Researcher: How does an antibody grip a site made mostly of loops, where charged side chains and exposed backbone need polar partners and only small patches are hydrophobic? That is the problem posed by this AHH domain-containing protein from Acinetobacter.

The target sequence is: MVWIDPFGLTCKSWLAKALDAGHTIPSDMTRPHGHHIVFKGKFEKTAYAPYVNKSKSILKKYGIDPVNDPANLMIANNGQGVHTVENAKKVSVELTKADREISSAVKCEQITVAQSKVLMRAELQIIGQKFLEVIDNGFVA

The starting antibody Fv is: VH: EVQLVQSGAEVKKPGASVKVSCKASGYTITDHNIYWVRQAPGQGLEWIGEIDTEEGYANFNEKFKSRATLTVDTSTSTAYLELSSLRSEDTAVYYCARLEDDDYWGQGTLVTVSS VL: DIQMTQSPSSLSASVGDRVTITCKASQNIDKYVAWFQQKPGKAPKGLIYSANKLESGVPSRFSGSGSGTDFTLTISSLQPEDFATYYCQQHNQLPTTFGQGTKVEIK

Co-folded model of the target and the binder:
Amino acid sequence: MVWIDPFGLTCKSWLAKALDAGHTIPSDMTRPHGHHIVFKGKFEKTAYAPYVNKSKSILKKYGIDPVNDPANLMIANNGQGVHTVENAKKVSVELTKADREISSAVKCEQITVAQSKVLMRAELQIIGQKFLEVIDNGFVA
Amino acid sequence: EVQLVQSGAEVKKPGASVKVSCKASGYTITDHNIYWVRQAPGQGLEWIGEIDTEEGYANFNEKFKSRATLTVDTSTSTAYLELSSLRSEDTAVYYCARLEDDDYWGQGTLVTVSS
Amino acid sequence: DIQMTQSPSSLSASVGDRVTITCKASQNIDKYVAWFQQKPGKAPKGLIYSANKLESGVPSRFSGSGSGTDFTLTISSLQPEDFATYYCQQHNQLPTTFGQGTKVEIK
């Protein structure tokens, strides 16, 4: 019996981290990869910057670490066009809408600040699902 | 050390295609996007597009989108720009670049389109 | 597309001079401006990003300022190696676009 040292796996891939967080690989997915919904890279010198910076600012407002929080992960095909400027914009727009709605609910005392953090994590996953569904069903050629 | 080394100069006739290579060394090519910029003689810089070298997806300047193709071959650590239906105004030096952290540029590839 | 208009198109200066180059965007681009230096026969080199942040290894005599539509690159004391053409670039939206360039020549 070959024992693979579990301590030798101290740095996990983003796919492995997504699987550990309870994400699943769809049966028709051929090149599964762990993707950040709000992109984790440094894009300060590119057209991604306005959208990624806005999205990161919103996540940080709700205590969501853009790099490490599992709520900011999803599984999608590598090479399917996940990391486009257009998708970064769509994510930014959706997060801005969610921030408006959740912030209003807190201000109107419909929810607590603690509840707002849970809701934003749920909204981020919904936004990630829309992102994948747009790629699977949408205008991505 | 990080280097981007481009293919040599090309002379083409109108209507032809050209494929410029950009070989990356000193880093893993999938870690950073590759940007393509051109410069016509005596003119300024013009952005052609960029490729996500991990995903293989490209963003294009709409001006070039119908004629340009960006690809990457990760096994040879080489990115490619292909530009088809060449015209005389496509005469330029074509640059590849890595711009996300520190900037690294290829040496440039002169493409001359003449009848 | 966002037009980037540089001014002046060229200037003559002596070593030690303070040089100022401006760039005007056709619409608000917040801070999303970079500046590049290019010498004859060479690829461009990044100097400034996010309007006012120095690239690694760029001498402190270079500085950038501005936001919205009006941006400035300043060289506080021109050195012999600074005679080059300078470009601004916006990356607020696609397509990313460059100014036409400013050539800095020896007087």

Modeller: Every structure and outcome here is a computed prediction, with no binding measurement behind it. Numbering is sequential along each chain. Binder residues carry HC or LC, for heavy or light chain, and all others belong to the target.

Researcher: The first variant has tyrosine in place of LC His91, phenylalanine in place of LC Asn92 and isoleucine in place of LC Leu94, all in CDR-L3. The histidine touches Lys45 and Thr46, the asparagine grazes Ala47 and Pro50, and the leucine meets Ala47 and Val85. What happens?

Modeller: It ranks better and becomes the running best. LC Tyr91 lies along Glu44 to Thr46, hydrogen-bonding to the backbone of Glu44 where histidine bonded to that of Thr46. LC Phe92 covers Pro50 and bonds to Tyr51 through its own backbone, while LC Ile94 keeps Val85. The larger rings may bury more surface, though no single mutation can take the credit.

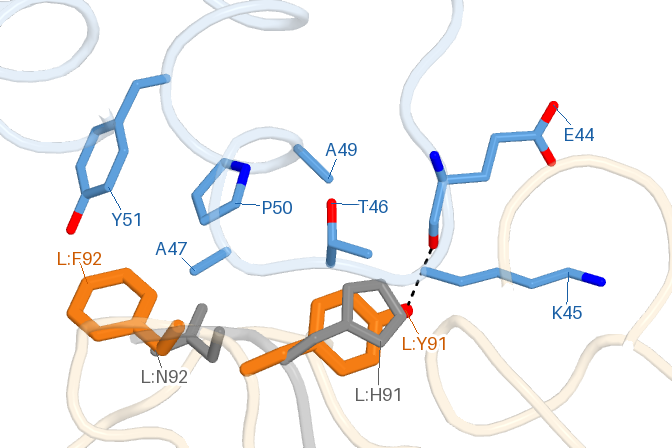
Tyrosine in place of LC His91 and phenylalanine in place of LC Asn92 near Glu44, Lys45, Pro50 and Tyr51, with old side chains gray, new ones orange and target residues blue. The close-ups each come from a single predicted structure, whose polar contacts are dashed; the text counts only contacts that most of the models share.

Researcher: What about lysine in place of LC Glu55, which forms a salt bridge with Lys45, and phenylalanine in place of LC Tyr91, which bonds to the Glu44 backbone?

Modeller: That ranks far worse, and the complex cannot be placed reliably. Facing Lys45 with another positive charge probably hurts, as may losing the tyrosine hydroxyl.

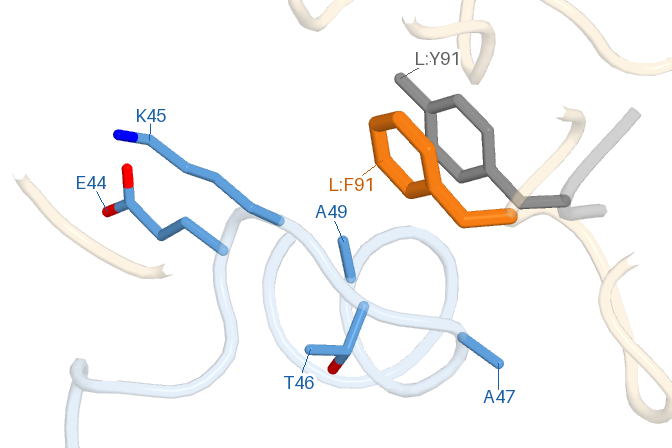
Phenylalanine in place of LC Tyr91, near Glu44, Lys45 and Thr46.

Researcher: And aspartate in place of HC His32, a CDR-H1 residue without lasting target contact, with histidine in place of LC Tyr91 along Glu44 to Thr46?

Modeller: It is a poorer predicted binder. HC Asp32 also stays clear of the target. LC His91 returns to the Thr46 backbone and lets go of Glu44, while HC Glu100 loses part of its hold on that loop. The shorter ring is the likelier cause.

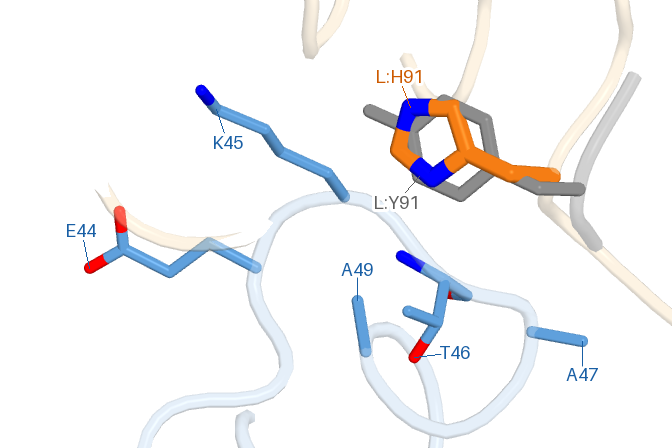
Histidine in place of LC Tyr91, beside Glu44 to Ala47.

Researcher: Take threonine in place of HC Tyr35, and tryptophan in place of both HC Glu100 and HC Asp103 in CDR-H3. The tyrosine has no consistent contact here, the glutamate bonds to the backbone of Glu44 to Thr46, and the aspartate brushes Lys45.

Modeller: The combination is computed to be unfavorable. HC Trp100 rests on Gly41 to Phe43 without those hydrogen bonds, HC Trp103 meets Lys45, and HC Thr35 finds no partner. Bulk apparently cannot replace a carboxylate that accepts bonds from the loop.

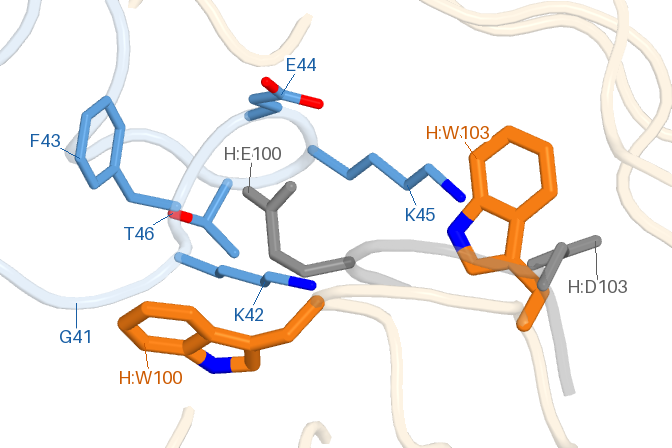
Tryptophan in place of HC Glu100 and HC Asp103, with Gly41 to Thr46.

Researcher: How about arginine in place of LC Tyr49, a framework residue against Glu44 and Lys45, and aspartate in place of LC Tyr91, which touches both as well?

Modeller: This is a much poorer predicted binder, with no trustworthy arrangement to inspect. Although the target residues are charged, they may need aromatic surfaces alongside them more than additional charges.

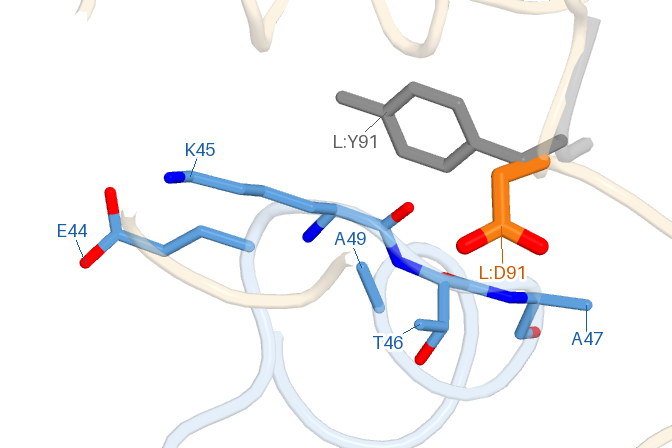
Aspartate in place of LC Tyr91, overlaid on the running best's pose near Glu44, Lys45 and Thr46.

Researcher: Consider glutamine in place of HC Glu100, which runs along Phe43 to Thr46, and leucine in place of LC Ile94, which touches Val85.

Modeller: It ranks worse. LC Leu94 keeps Val85 and adds Ala47, but HC Gln100 shifts to Lys42, abandoning the glutamate's hydrogen bonds. Since glutamine is similar in size, the charge and paired acceptor oxygens seem to matter.

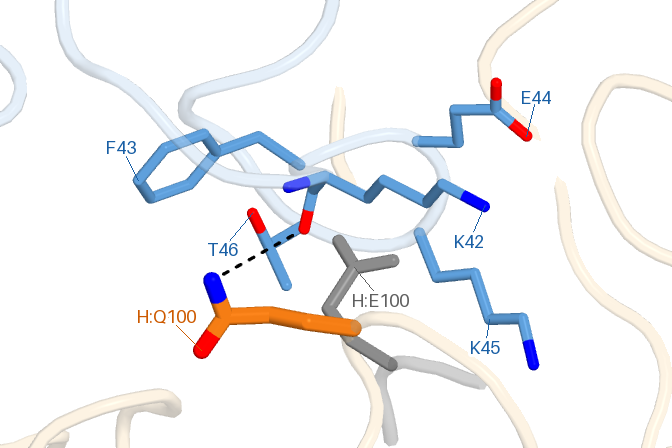
Glutamine in place of HC Glu100, with Lys42 to Thr46.

Researcher: What follows from serine in place of HC Tyr57, on Gly81, and phenylalanine in place of LC Tyr32, on Ala49 and Pro50?

Modeller: A far better predicted binder, which becomes the running best. In CDR-H2, HC Ser57 touches Gly81 and His83 and hydrogen-bonds to the backbone of Val82 and His83. LC Phe32 keeps the same CDR-L1 contacts. Elsewhere, HC Tyr35 and HC Glu50 engage Thr46, and HC Glu54 forms a salt bridge with Lys40. A small hydroxyl side chain plausibly lets the loops approach more closely, but the mutations arrive together.

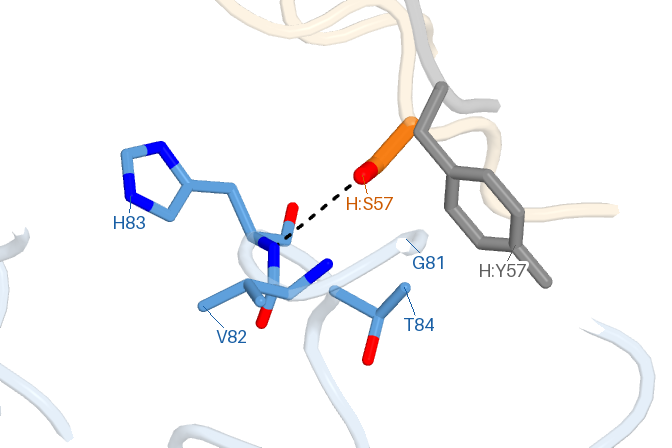
Serine in place of HC Tyr57, with Gly81 to Thr84.

Researcher: Suppose we have glycine in place of HC Tyr35 and asparagine in place of HC Leu99, both against Thr46, plus glutamate in place of LC Phe92, against Pro50.

Modeller: That is computed to be unfavorable. HC Gly35 loses contact, HC Asn99 and LC Glu92 only skim the target, and HC Glu50 releases Thr46. Stripping nonpolar surface from around Thr46 and Pro50 probably loosens the fit.

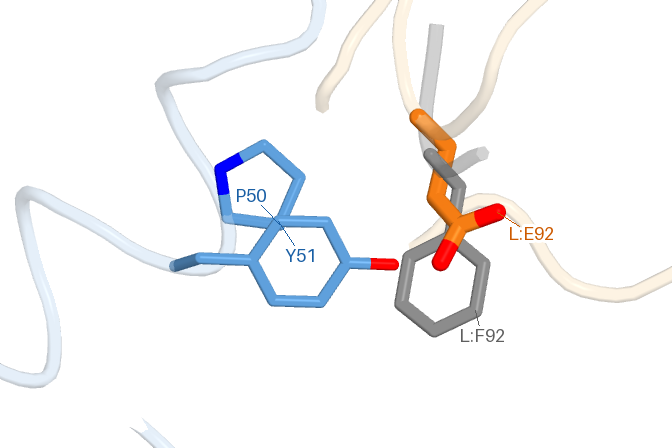
Glutamate in place of LC Phe92, near Pro50 and Tyr51.

Researcher: And valine in place of HC Glu54, the partner of Lys40, with proline in place of LC Phe32, which covers Ala49 and Pro50?

Modeller: The variant ranks far worse and yields no dependable model of the complex. Valine cannot form the salt bridge, and proline removes the aromatic ring and may distort CDR-L1. Either could be responsible.

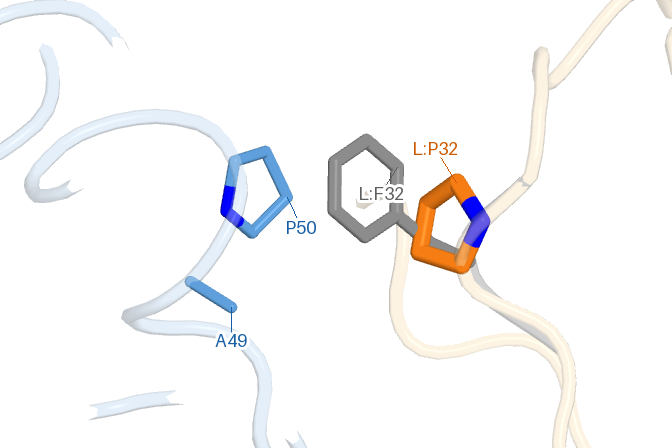
Proline in place of LC Phe32, overlaid on the running best's pose beside Ala49 and Pro50.

Researcher: What of glutamate in place of HC Asp52, which hydrogen-bonds to His83, and asparagine in place of LC Phe32, over Ala49 and Pro50?

Modeller: It is computed to be strongly unfavorable. HC Glu52 still touches His83 but loses the bond, and LC Asn32 retains only Pro50. The longer acid may overshoot its partner, while a small amide probably covers the nonpolar patch poorly.

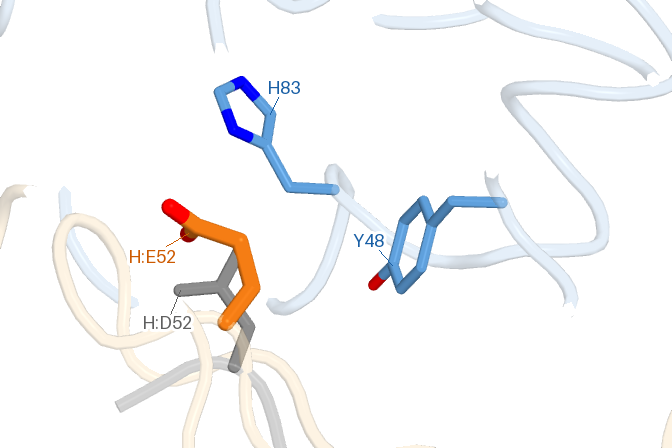
Glutamate in place of HC Asp52, with Tyr48 and His83.

Researcher: Another variant has alanine in place of HC Ser57, asparagine in place of HC Asp101 and glycine in place of LC Tyr91. The old residues bond, respectively, to Val82 and His83, to Lys45, and to Glu44. How does it fare?

Modeller: It is a far poorer predicted binder. HC Ala57 stays against Gly81 and His83 without hydrogen bonds, HC Asn101 trades its backbone bond for contact with Glu44, and LC Gly91 hardly reaches the target. Weakening the hold on both target loops at once may explain the large drop.

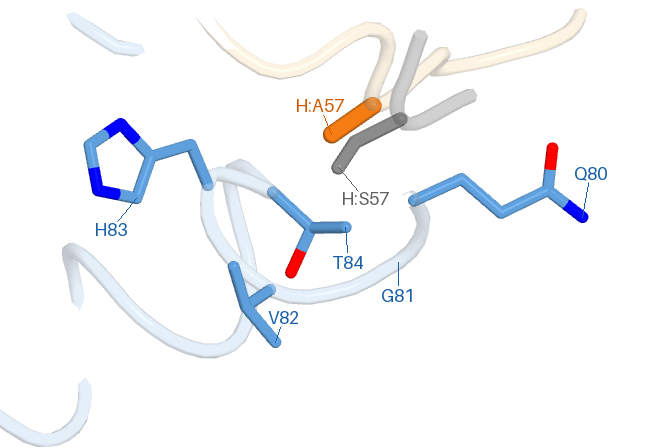
Alanine in place of HC Ser57, with Gln80 to Thr84.

Researcher: Now take glutamine in place of HC Tyr35, tyrosine in place of HC Glu50 and histidine in place of LC Tyr91. All the old residues touch Thr46, and the glutamate also meets Tyr48.

Modeller: This ranks far worse, with the placement too uncertain to read contacts from. Remodelling the surroundings of Thr46 from several sides may be too disruptive.

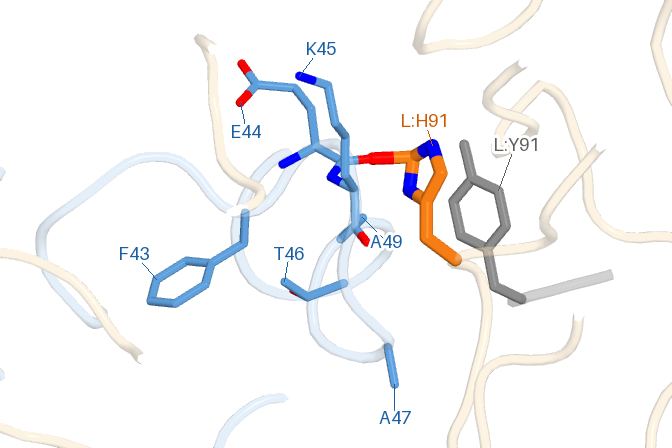
Histidine in place of LC Tyr91, with Phe43 to Ala47 and Ala49.

Researcher: What about glutamine in place of HC Glu100, tyrosine in place of HC Asp102 and alanine in place of LC Gln93? The glutamate grips Glu44 to Thr46, the aspartate grazes Lys45, and LC Gln93 grazes Ala47 and Tyr51.

Modeller: It is a poorer predicted binder. HC Gln100 makes only glancing contact, HC Tyr102 has no stable partner, and LC Ala93 brushes Ala47. A new salt bridge from HC Asp103 to Lys45 does not rescue it. Losing the glutamate's hydrogen bonds again seems the main cost.

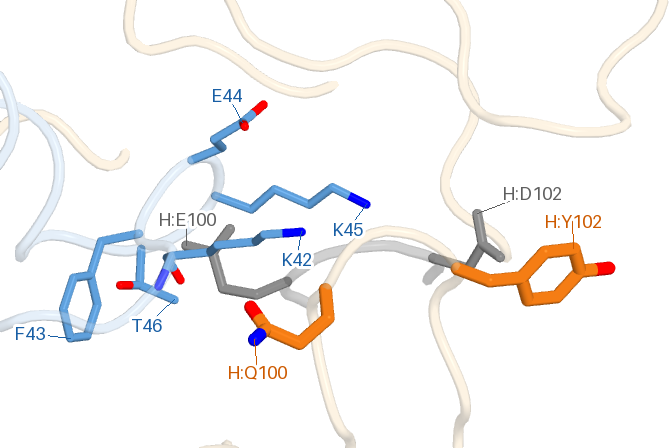
Glutamine in place of HC Glu100 and tyrosine in place of HC Asp102, with Lys42 to Thr46.

Researcher: And tyrosine in place of HC Ser57, bonded to Val82 and His83, with glycine in place of HC Asp101, whose backbone bonds to Lys45?

Modeller: It ranks worse. HC Gly101 preserves its backbone bond, whereas HC Tyr57 lies on Gly81, His83 and Thr84 without the serine's bonds. That suggests the serine matters, though glycine's flexibility could also contribute.

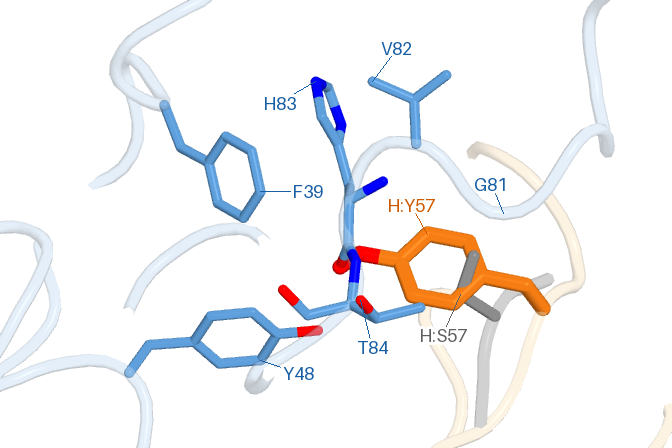
Tyrosine in place of HC Ser57, with Tyr48 and Gly81 to Thr84.

Researcher: Which design is best overall?

Modeller: The one carrying HC Ser57, LC Phe32, LC Tyr91, LC Phe92 and LC Ile94. It ranks far better than the start, and its interface is predicted with moderate confidence.

Its sequence is: VH: EVQLVQSGAEVKKPGASVKVSCKASGYTITDHNIYWVRQAPGQGLEWIGEIDTEEGSANFNEKFKSRATLTVDTSTSTAYLELSSLRSEDTAVYYCARLEDDDYWGQGTLVTVSS VL: DIQMTQSPSSLSASVGDRVTITCKASQNIDKFVAWFQQKPGKAPKGLIYSANKLESGVPSRFSGSGSGTDFTLTISSLQPEDFATYYCQQYFQIPTTFGQGTKVEIK

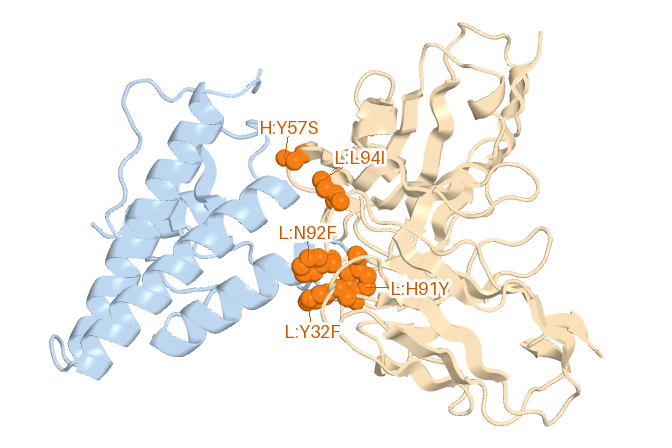
The whole final complex, with the target pale blue, the binder pale orange and side chains that differ from the start as orange spheres.

Researcher: So what does this target want from a binder?

Modeller: The mutations come in groups, so each preference is an inference. Along Glu44 to Thr46, the predictions favor a carboxylate at HC Glu100 for backbone hydrogen bonds, aromatic rings at LC Tyr49 and LC Tyr91, and an acid at LC Glu55 facing Lys45, with HC Tyr35, HC Glu50 and HC Leu99 enclosing Thr46. Near His83 they favor short polar side chains, HC Ser57 and HC Asp52, while HC Glu55 bonds to the loop backbone and HC Glu54 pairs with Lys40. Hydrophobic side chains suit the nonpolar patches: LC Phe32 and LC Phe92 around Pro50, and LC Ile94 on Val85. The predictions disfavor positive charge beside Lys45, small or charged replacements for the contacting rings, and any side chain that gives up the hydrogen bonds to the target's loops.